A phenylalanine at the very end of the target chain marked this site, an aromatic side chain on a surface otherwise rich in arginine and lysine. The target was large ribosomal subunit protein uL18 from Polynucleobacter asymbioticus, and the binder was a helical miniprotein of 63 residues. All structures and binding changes here were computed, not measured at the bench.

Target sequence: MNKDESRQRRARQTRIRIAEAQANRLTVIRSNTHISAQVYSPCGTKVVAAASTMEKDLRQAIKNGGNAQAAAQIGKLVAERAVKAGVVDVAFDRSGHRYHGRIKALAEAAREAGLKF

Starting binder: GLSERDAEDEFEFMLQAVEQGSEQNAKLELGMVMMDEEDYESLKAFAAKHPKYARLLERLLAQ

Here is the predicted structure of the unmutated complex.
Amino acid sequence: MNKDESRQRRARQTRIRIAEAQANRLTVIRSNTHISAQVYSPCGTKVVAAASTMEKDLRQAIKNGGNAQAAAQIGKLVAERAVKAGVVDVAFDRSGHRYHGRIKALAEAAREAGLKF
Amino acid sequence: GLSERDAEDEFEFMLQAVEQGSEQNAKLELGMVMMDEEDYESLKAFAAKHPKYARLLERLLAQ
């Protein structure tokens, strides 16, 4: 199994396990130039909070969406938005990516900003 | 497999989850590492050198 197929399999299994636990889900999606985070309701049908380097206002403030500093800013923002919406406890869904680099930076910032996971 | 730095980052993620009362999230992350045999072997090898992480691993594997 190649690396992309392994990542996709991990991402699917993560989401299945989180759905079985009926938890709010912090999902991180990244590309080479952007990073996004969303907090979903337990059923997965509502977005409780979202933040992305592609947002119009953030594109002007964040010139490079592909580094750890941008990831930390997205983690802080999504966490602040989720807390304001009344969600503090989440399950972390790294979309099958390895826990390091931008993913780690986002997670640390989200925890510092008040999310528990 | 995981580098030693990546293994440490995984254990610190799981430790912080436990310390925040989110042990189920630590178990979820461990389960994701275990899906890759080489990653899990690397994690276990790293834990064997660090008693704090060995105890954490034993705790999370216990049901």
């Amino acid at each position: 199994m190649n690396k992309d197929e392994s990542r996709q399999r991990r991402a699917r299994q993560t989401r299945i396990r989180i759905a079985e636990a009926q938890a709010n889900r912090l999902t991180v999606i990244r590309s080479n130039t952007h990073i996004s985070a969303q907090v979903y309701s337990p059923c997965g049908t509502k977005v409780v909070a979202a933040a992305s380097t592609m947002e119009k206002d953030l594109r002007q403030a964040i010139k490079n969406g592909g580094n750890a500093q941008a990831a930390a800013q997205i983690g802080k923002l999504v966490a602040e938005r989720a807390v304001k919406a009344g969600v503090v406890d989440v399950a972390f869904d790294r979309s099958g990516h390895r826990y390091h680099g931008r993913i780690k930076a986002l997670a640390e910032a989200a925890r510092e900003a008040g999310l528990k996971f | 497999g995981l580098s030693e730095r990546d293994a440490e980052d995984e254990f610190e993620f799981m430790l912080q989850a436990v310390e925040q009362g989110s042990e189920q999230n630590a178990k979820l992350e461990l389960g994701m590492v275990m899906m890759d045999e080489e990653d899990y072997e690397s994690l276990k090898a790293f834990a064997a050198k660090h008693p704090k992480y060995a105890r954490l691993l034993e705790r999370l594997l216990a049901q």

In the starting model, the binder's first helix lay against target Phe92, Tyr99, Arg111 and the terminal Phe117, while its second helix reached the target helix carrying Arg10 and Arg17. Each design was made from the current lead, initially the starting binder, and compared with it.

The Ala17Leu design was expected to bind far more weakly than the current lead. Binder Ala17, in the first helix, had only grazed target Arg111 and Phe117, and with leucine there the complex could not be modelled with confidence. A small side chain with few contacts need not have free space around it, and the leucine may simply have been too large.

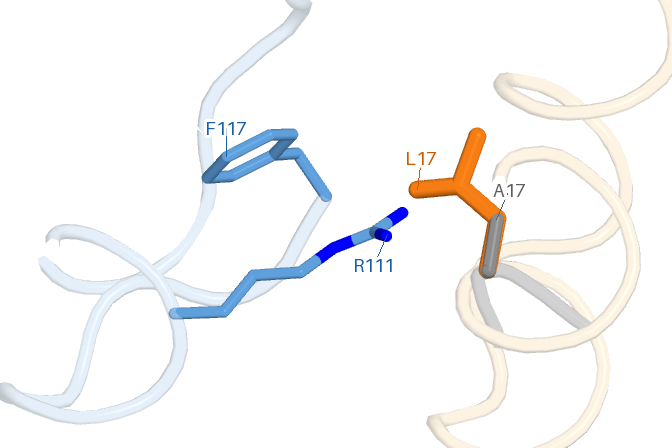
Ala17Leu laid onto the earlier pose, with the old side chain in gray, the new one in orange, and target Arg111 and Phe117 in blue. Only one of the repeated predictions is pictured each time, with dashes for its possible hydrogen bonds; the description keeps to bonds found in a majority of the models.

The Asp39Trp design was modelled as associating with the target less readily than the current lead. In the binder's third helix, Asp39 had formed a salt bridge with target Arg98, whereas tryptophan just rested against that arginine. Binder Asp36 picked up a bridge to Arg98, but binder Asp6 lost its hydrogen bond to target His100, and binder Glu10 its bridge to target Arg94. The new contacts apparently did not repay the polar ones given up.

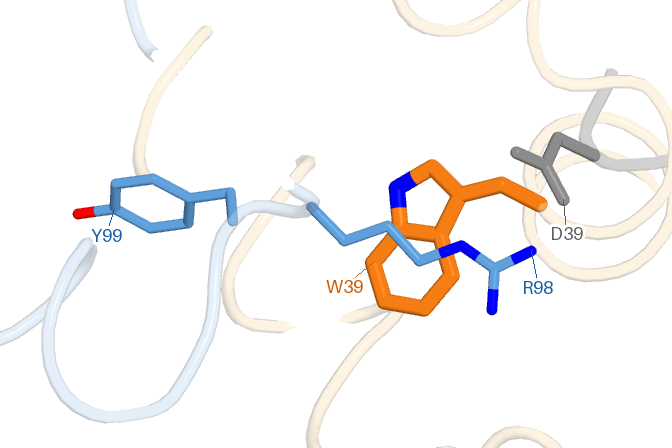
Asp39Trp beside target Arg98 and Tyr99.

Met32Glu versus the current lead came out in the variant's favor for predicted binding. Methionine, on the binder's second helix, had leaned on target Thr14. Glutamate instead made a hydrogen bond to target Gln13 and a salt bridge with target Arg17, although binder Leu28 lost contact with target Ile18. An acid probably suited this arginine-rich stretch better than a neutral, greasy side chain. This design became the lead, and Glu32 was carried forward.

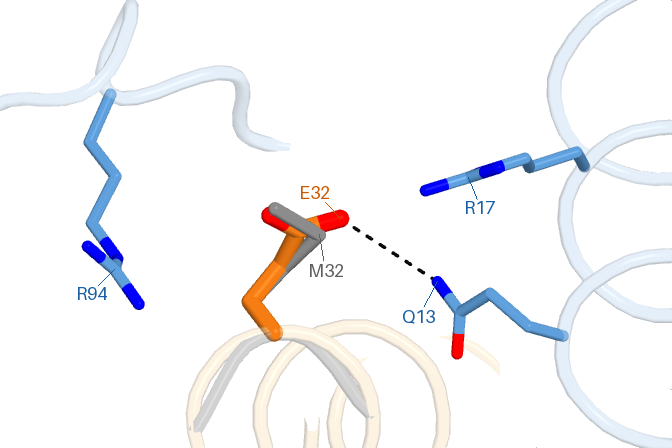
Met32Glu with target Gln13, Arg17 and Arg94, the old binder laid onto the new pose.

Predicted affinity for the Phe13Ile design dropped sharply. Binder Phe13, in the first helix, had nestled among target Phe92, Tyr99, Arg111 and Phe117, with a backbone hydrogen bond to Arg111. Isoleucine gave no reliable bound arrangement. It is hydrophobic too, but its short, branched shape presumably could not span that aromatic cluster.

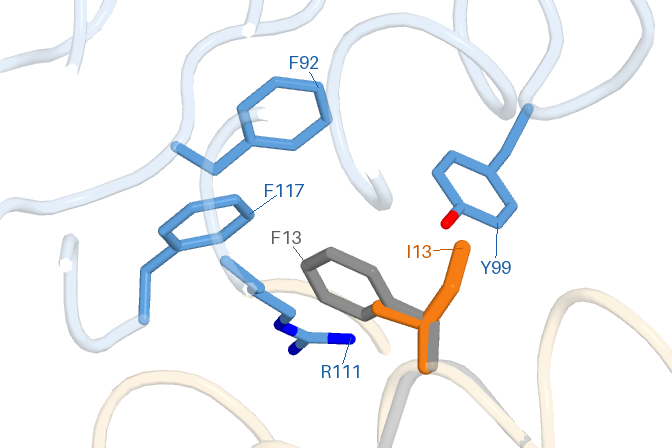
Phe13Ile laid onto the earlier pose among target Phe92, Tyr99, Arg111 and Phe117.

It seemed that Leu30Glu left computed affinity far lower. Binder Leu30, in the second helix, had only brushed target Arg12, and the variant could not be placed confidently, so the contacts did not explain the loss. One possibility is that the leucine helped hold the binder's own helices together, a job that a charged residue does poorly.

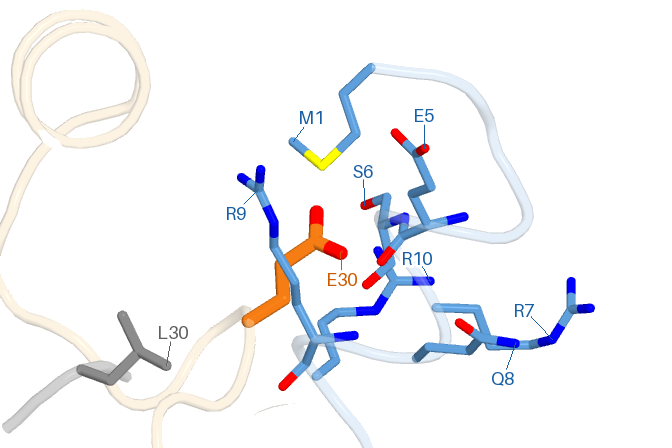
Leu30Glu laid onto the earlier pose near target Met1 and Glu5 through Arg10.

With Val33Trp in place, predicted binding fell steeply. Valine, on the binder's second helix, had been just within reach of target Arg94, and tryptophan yielded no trustworthy complex. The bulky indole may have crowded either the interface or the binder's own fold.

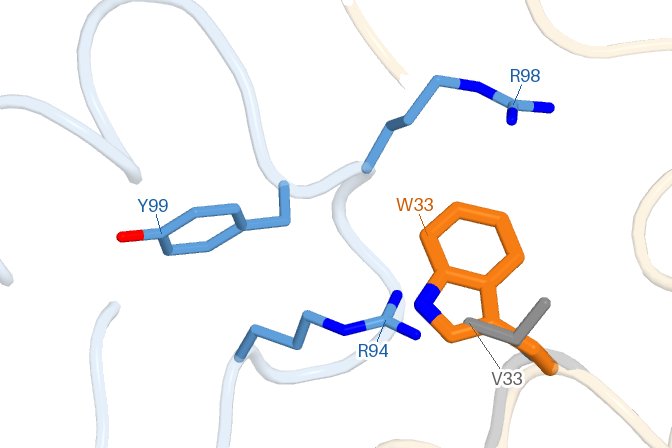
Val33Trp laid onto the earlier pose beside target Arg94, Arg98 and Tyr99.

The Glu32Arg design was expected to bind much more weakly than the current lead. Glutamate's links to target Gln13 and Arg17 gave way to a salt bridge with target Glu20 and a hydrogen bond to the backbone of target Phe92. Binder Leu28, Met34 and Met35 also found new partners in target Ala19, Arg12 and Arg9, respectively. This suggested that a positive charge facing a positive surface had displaced the second helix, and that the new contacts belonged to a poorer fit.

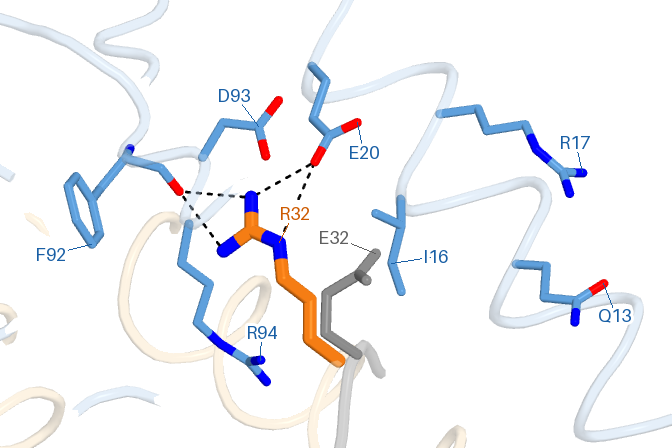
Glu32Arg with target residues including Gln13, Arg17, Glu20 and Phe92.

The Ser22Asp design associated less readily than the current lead in the prediction. Serine, in the loop between the binder's first two helices, had sat against target Phe117, while aspartate only skimmed target Val90, Lys116 and Phe117. Although the target was basic overall, this spot offered a hydrophobic ring and the chain's terminal carboxylate, neither likely to welcome an acid.

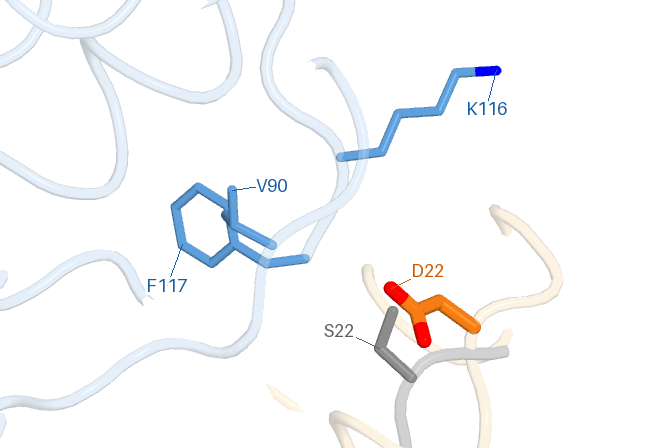
Ser22Asp near target Val90, Lys116 and Phe117.

Leu28Val set against the current lead gave the lead the advantage in modelled binding. In the lead's model, this second-helix leucine lay against target Ile16. Valine made only marginal contact with target Thr14, Arg17 and Ile18, though binder Asn25 gained a contact with target Ala91. Valine is shorter and less comfortable in a helix, and either property could have contributed.

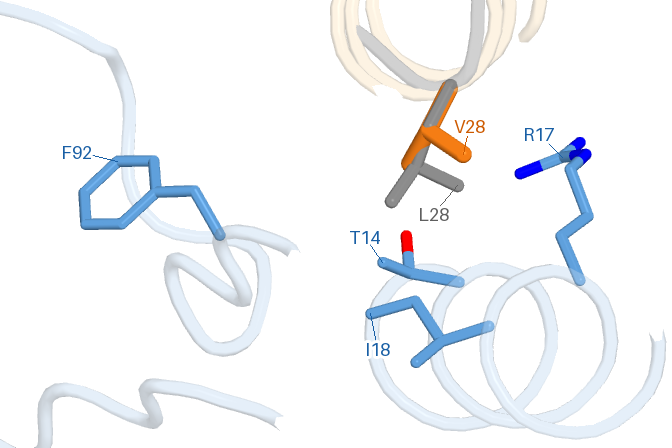
Leu28Val with target Thr14, Arg17, Ile18 and Phe92, the old binder laid onto the new pose.

Predicted affinity for the Phe13Arg design went down a long way. Arginine still reached target Phe92, Tyr99 and Phe117, but it brought a positive charge close to target Arg111. Binder Ser22 also lost its contact with target Phe117, while binder Gln20 gained one with target Lys116. Repulsion and the cost of burying a charge probably outweighed the packing that remained.

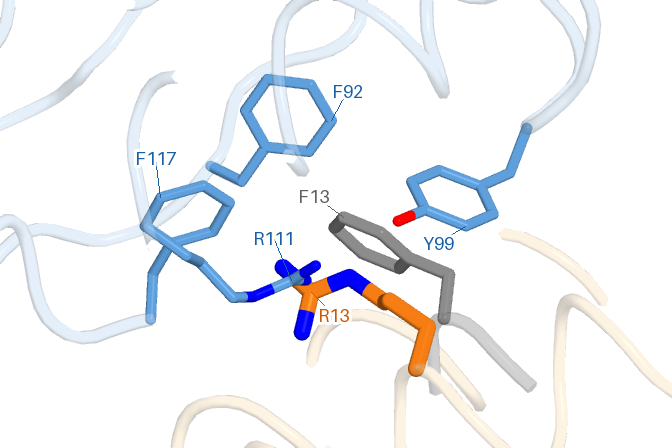
Phe13Arg among target Phe92, Tyr99, Arg111 and Phe117.

Leu60Arg appeared to leave modelled affinity much lower. Leu60, in the binder's fourth helix, had made a backbone hydrogen bond to target Arg12, and the variant had no dependable docking. A backbone bond need not depend on the side chain, so that contact explained little. Arginine may have disturbed the binder's core or been repelled by nearby target arginines.

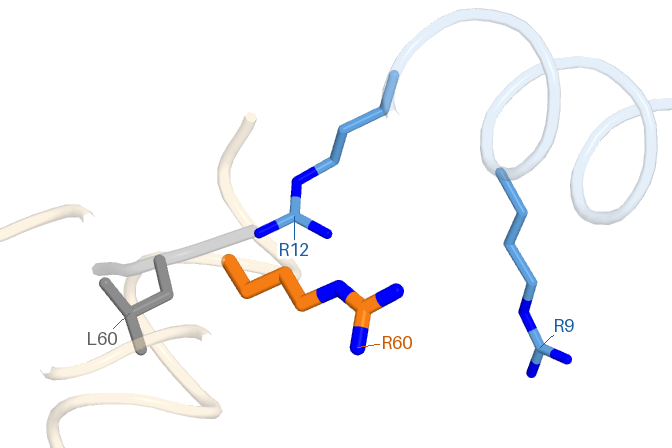
Leu60Arg laid onto the earlier pose near target Arg9 and Arg12.

With Lys27Glu in place, computed binding fell heavily. The lysine, on the binder's second helix, had made only glancing contact with target Arg12 and Ile16, and no convincing complex emerged with glutamate. Charge alone would have argued for an acid near an arginine, and the contacts did not account for the result.

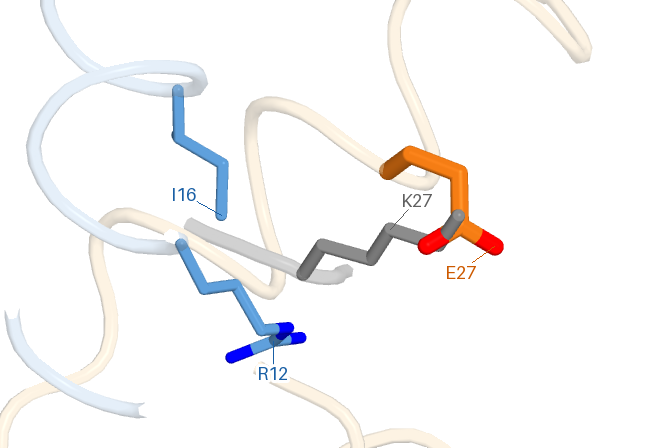
Lys27Glu laid onto the earlier pose beside target Arg12 and Ile16.

The Phe13Asp design was predicted to show far weaker binding than the current lead. The ring that had touched target Phe92, Tyr99, Arg111 and Phe117 was gone, and the binder's position became uncertain. Aspartate might in principle pair with Arg111, but it was probably too short and too strongly hydrated for a pocket lined with three aromatic rings.

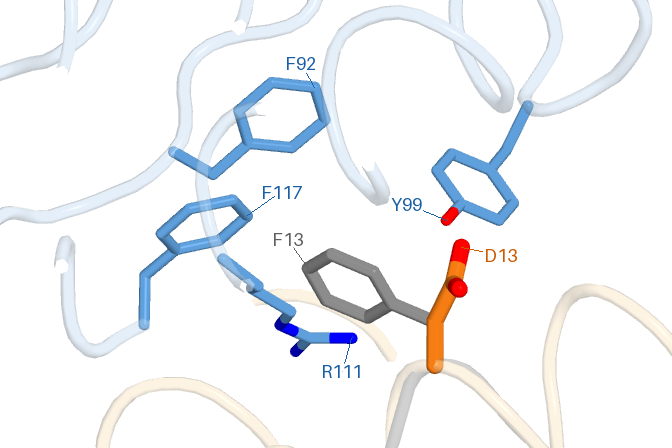
Phe13Asp laid onto the earlier pose among target Phe92, Tyr99, Arg111 and Phe117.

The Asn25Asp design was modelled as associating far less readily than the current lead. Early in the binder's second helix, Asn25 had hydrogen-bonded to the backbone of target Val90 and rested against target Phe117. The variant could not be docked with confidence. Aspartate has nearly the same shape but cannot donate a hydrogen bond to a backbone carbonyl, so swapping a donor for a negative charge was the likely problem.

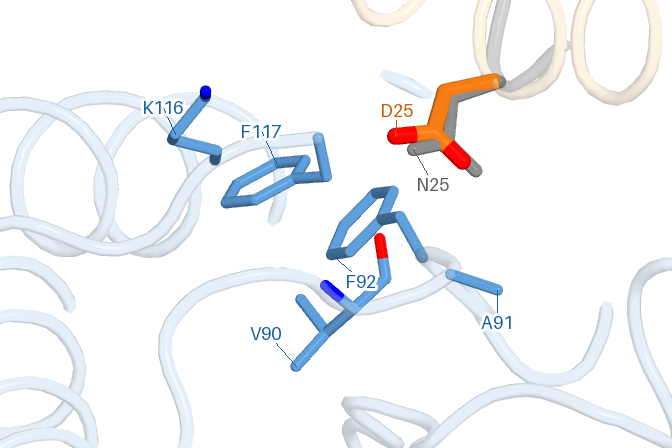
Asn25Asp laid onto the earlier pose with target Val90, Ala91, Phe92, Lys116 and Phe117.

Gly1Ser versus the current lead gave the variant the advantage in predicted binding. At the binder's N-terminus, glycine and serine alike scarcely reached target Arg98, so the contacts offered no explanation. This design became the lead, carrying Gly1Ser/Met32Glu.

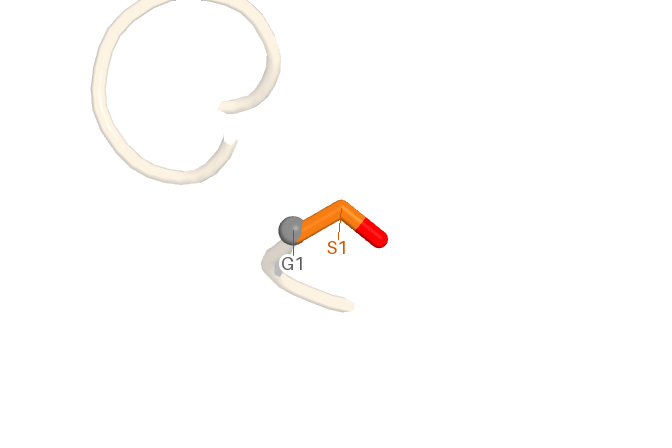
Gly1Ser, the old binder laid onto the new pose, with no target residue near enough to draw.

Predicted affinity for the Phe13Met design went down. Methionine kept the contacts with target Phe92, Tyr99 and Phe117 and the backbone hydrogen bond to target Arg111, but no longer packed against that arginine. Binder Ser1 gained a backbone hydrogen bond to target Arg98. The setback was milder than with isoleucine, arginine or aspartate, suggesting that a long, uncharged chain could partly stand in for a flat ring.

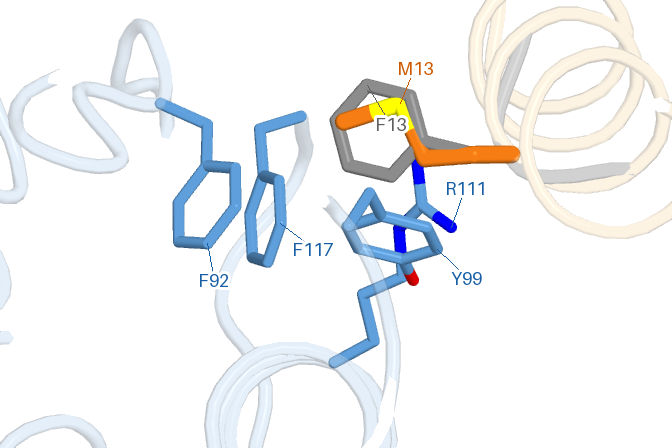
Phe13Met among target Phe92, Tyr99, Arg111 and Phe117.

It seemed that Glu29Ala left computed affinity higher. Glutamate, on the binder's second helix, had formed a salt bridge with target Arg94, which alanine hardly reached. Elsewhere, binder Glu10 and Asn25 gained hydrogen bonds to the backbones of target Tyr99 and Phe92, respectively, and binder Ser1 made a backbone hydrogen bond to target Arg98. Packing was lost between binder Asp9 and target Tyr99, and between binder Glu32 and target Arg94. A small, helix-friendly residue may have let its neighbors settle better, with other binder acids available to pair with the arginine. This design became the lead.

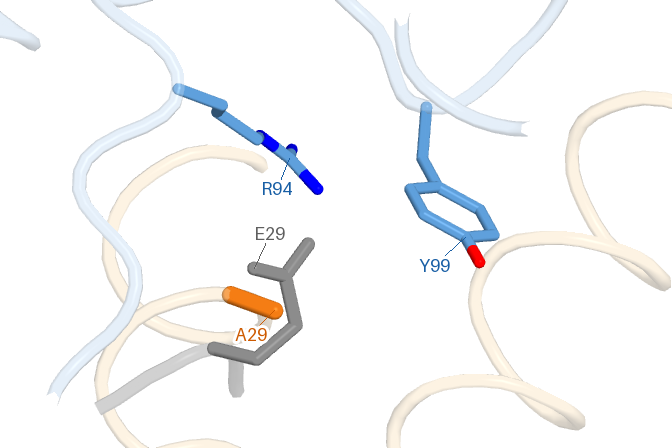
Glu29Ala beside target Arg94 and Tyr99.

With Gln16Lys in place, predicted binding stayed about level. Glutamine, on the binder's first helix, had hydrogen-bonded to target Arg111, and lysine lay alongside that residue instead. The hydrogen bond was apparently dispensable, and the flexible lysine may have kept its charge toward solvent. The lead retained glutamine.

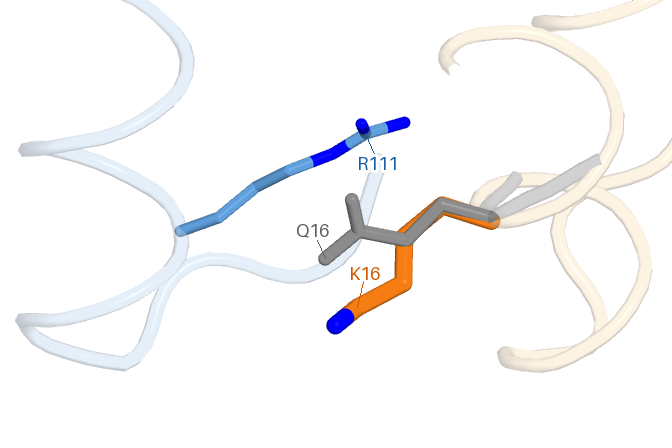
Gln16Lys beside target Arg111.

The Phe13Tyr design was expected to bind about as well as the current lead. Tyrosine reproduced the contacts with target Phe92, Tyr99, Arg111 and Phe117, including the backbone hydrogen bond, and binder Glu10 gained packing against target Tyr99. The ring seemed to be what mattered, with the hydroxyl tolerated but unrewarded. Phenylalanine stayed in the lead.

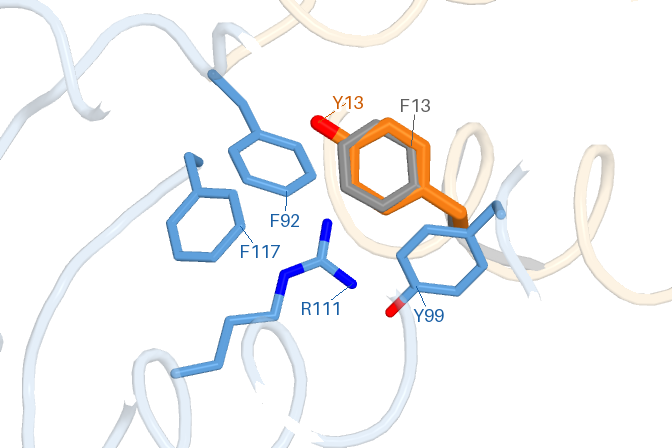
Phe13Tyr among target Phe92, Tyr99, Arg111 and Phe117.

The best design overall was Gly1Ser/Glu29Ala/Met32Glu, which ranked far above the starting binder in predicted binding and had a confidently modelled interface.

Final binder: SLSERDAEDEFEFMLQAVEQGSEQNAKLALGEVMMDEEDYESLKAFAAKHPKYARLLERLLAQ

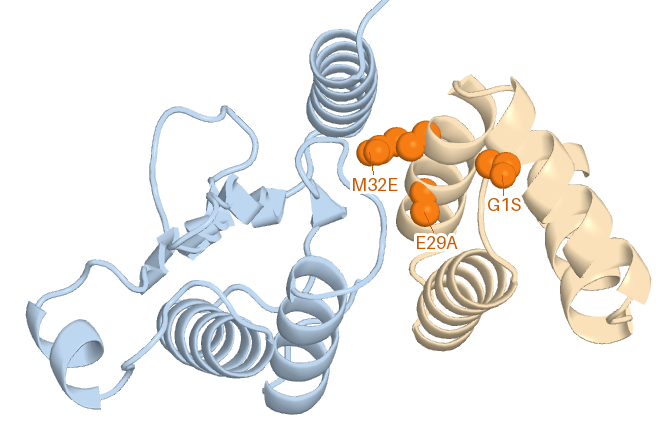
The whole final complex, with the target in pale blue, the binder in pale orange, and the Gly1Ser/Glu29Ala/Met32Glu side chains as orange spheres.

For this target, the predictions favored an aromatic anchor surrounded by well-placed acids. Binder position 13 did best with phenylalanine or tyrosine against target Phe92, Tyr99, Arg111 and Phe117. Nearby, the models preferred a neutral serine at binder position 22 and an amide at 25, where asparagine bonded to the backbone of target Val90 and Phe92. Leucine at binder position 28 supplied packing against the target helix.

Around that core, binder Asp6 hydrogen-bonded to target His100, and binder Asp9, Glu10 and Asp39 paired with target Lys104, Arg94 and Arg98, respectively, though of these four only Asp39 was varied. Glutamate was favored at binder position 32 even as its partners changed. In the final model it touched target Arg10, hydrogen-bonded to Thr14 and bridged to Arg94, so its charge may have mattered more than any single pairing. The predictions also preferred alanine over a salt-bridging glutamate at binder position 29, and serine over glycine at 1.

The changes to avoid, going by the models, were added bulk at binder positions 17, 33 and 39, arginine at 13, 32 and 60, a shorter branched residue at 13 or 28, and acids at 13, 22, 25, 27 and 30. Even on so basic a target, the predictions rewarded negative charge only at particular positions, and never in place of the aromatic anchor or the amide that met the target's backbone.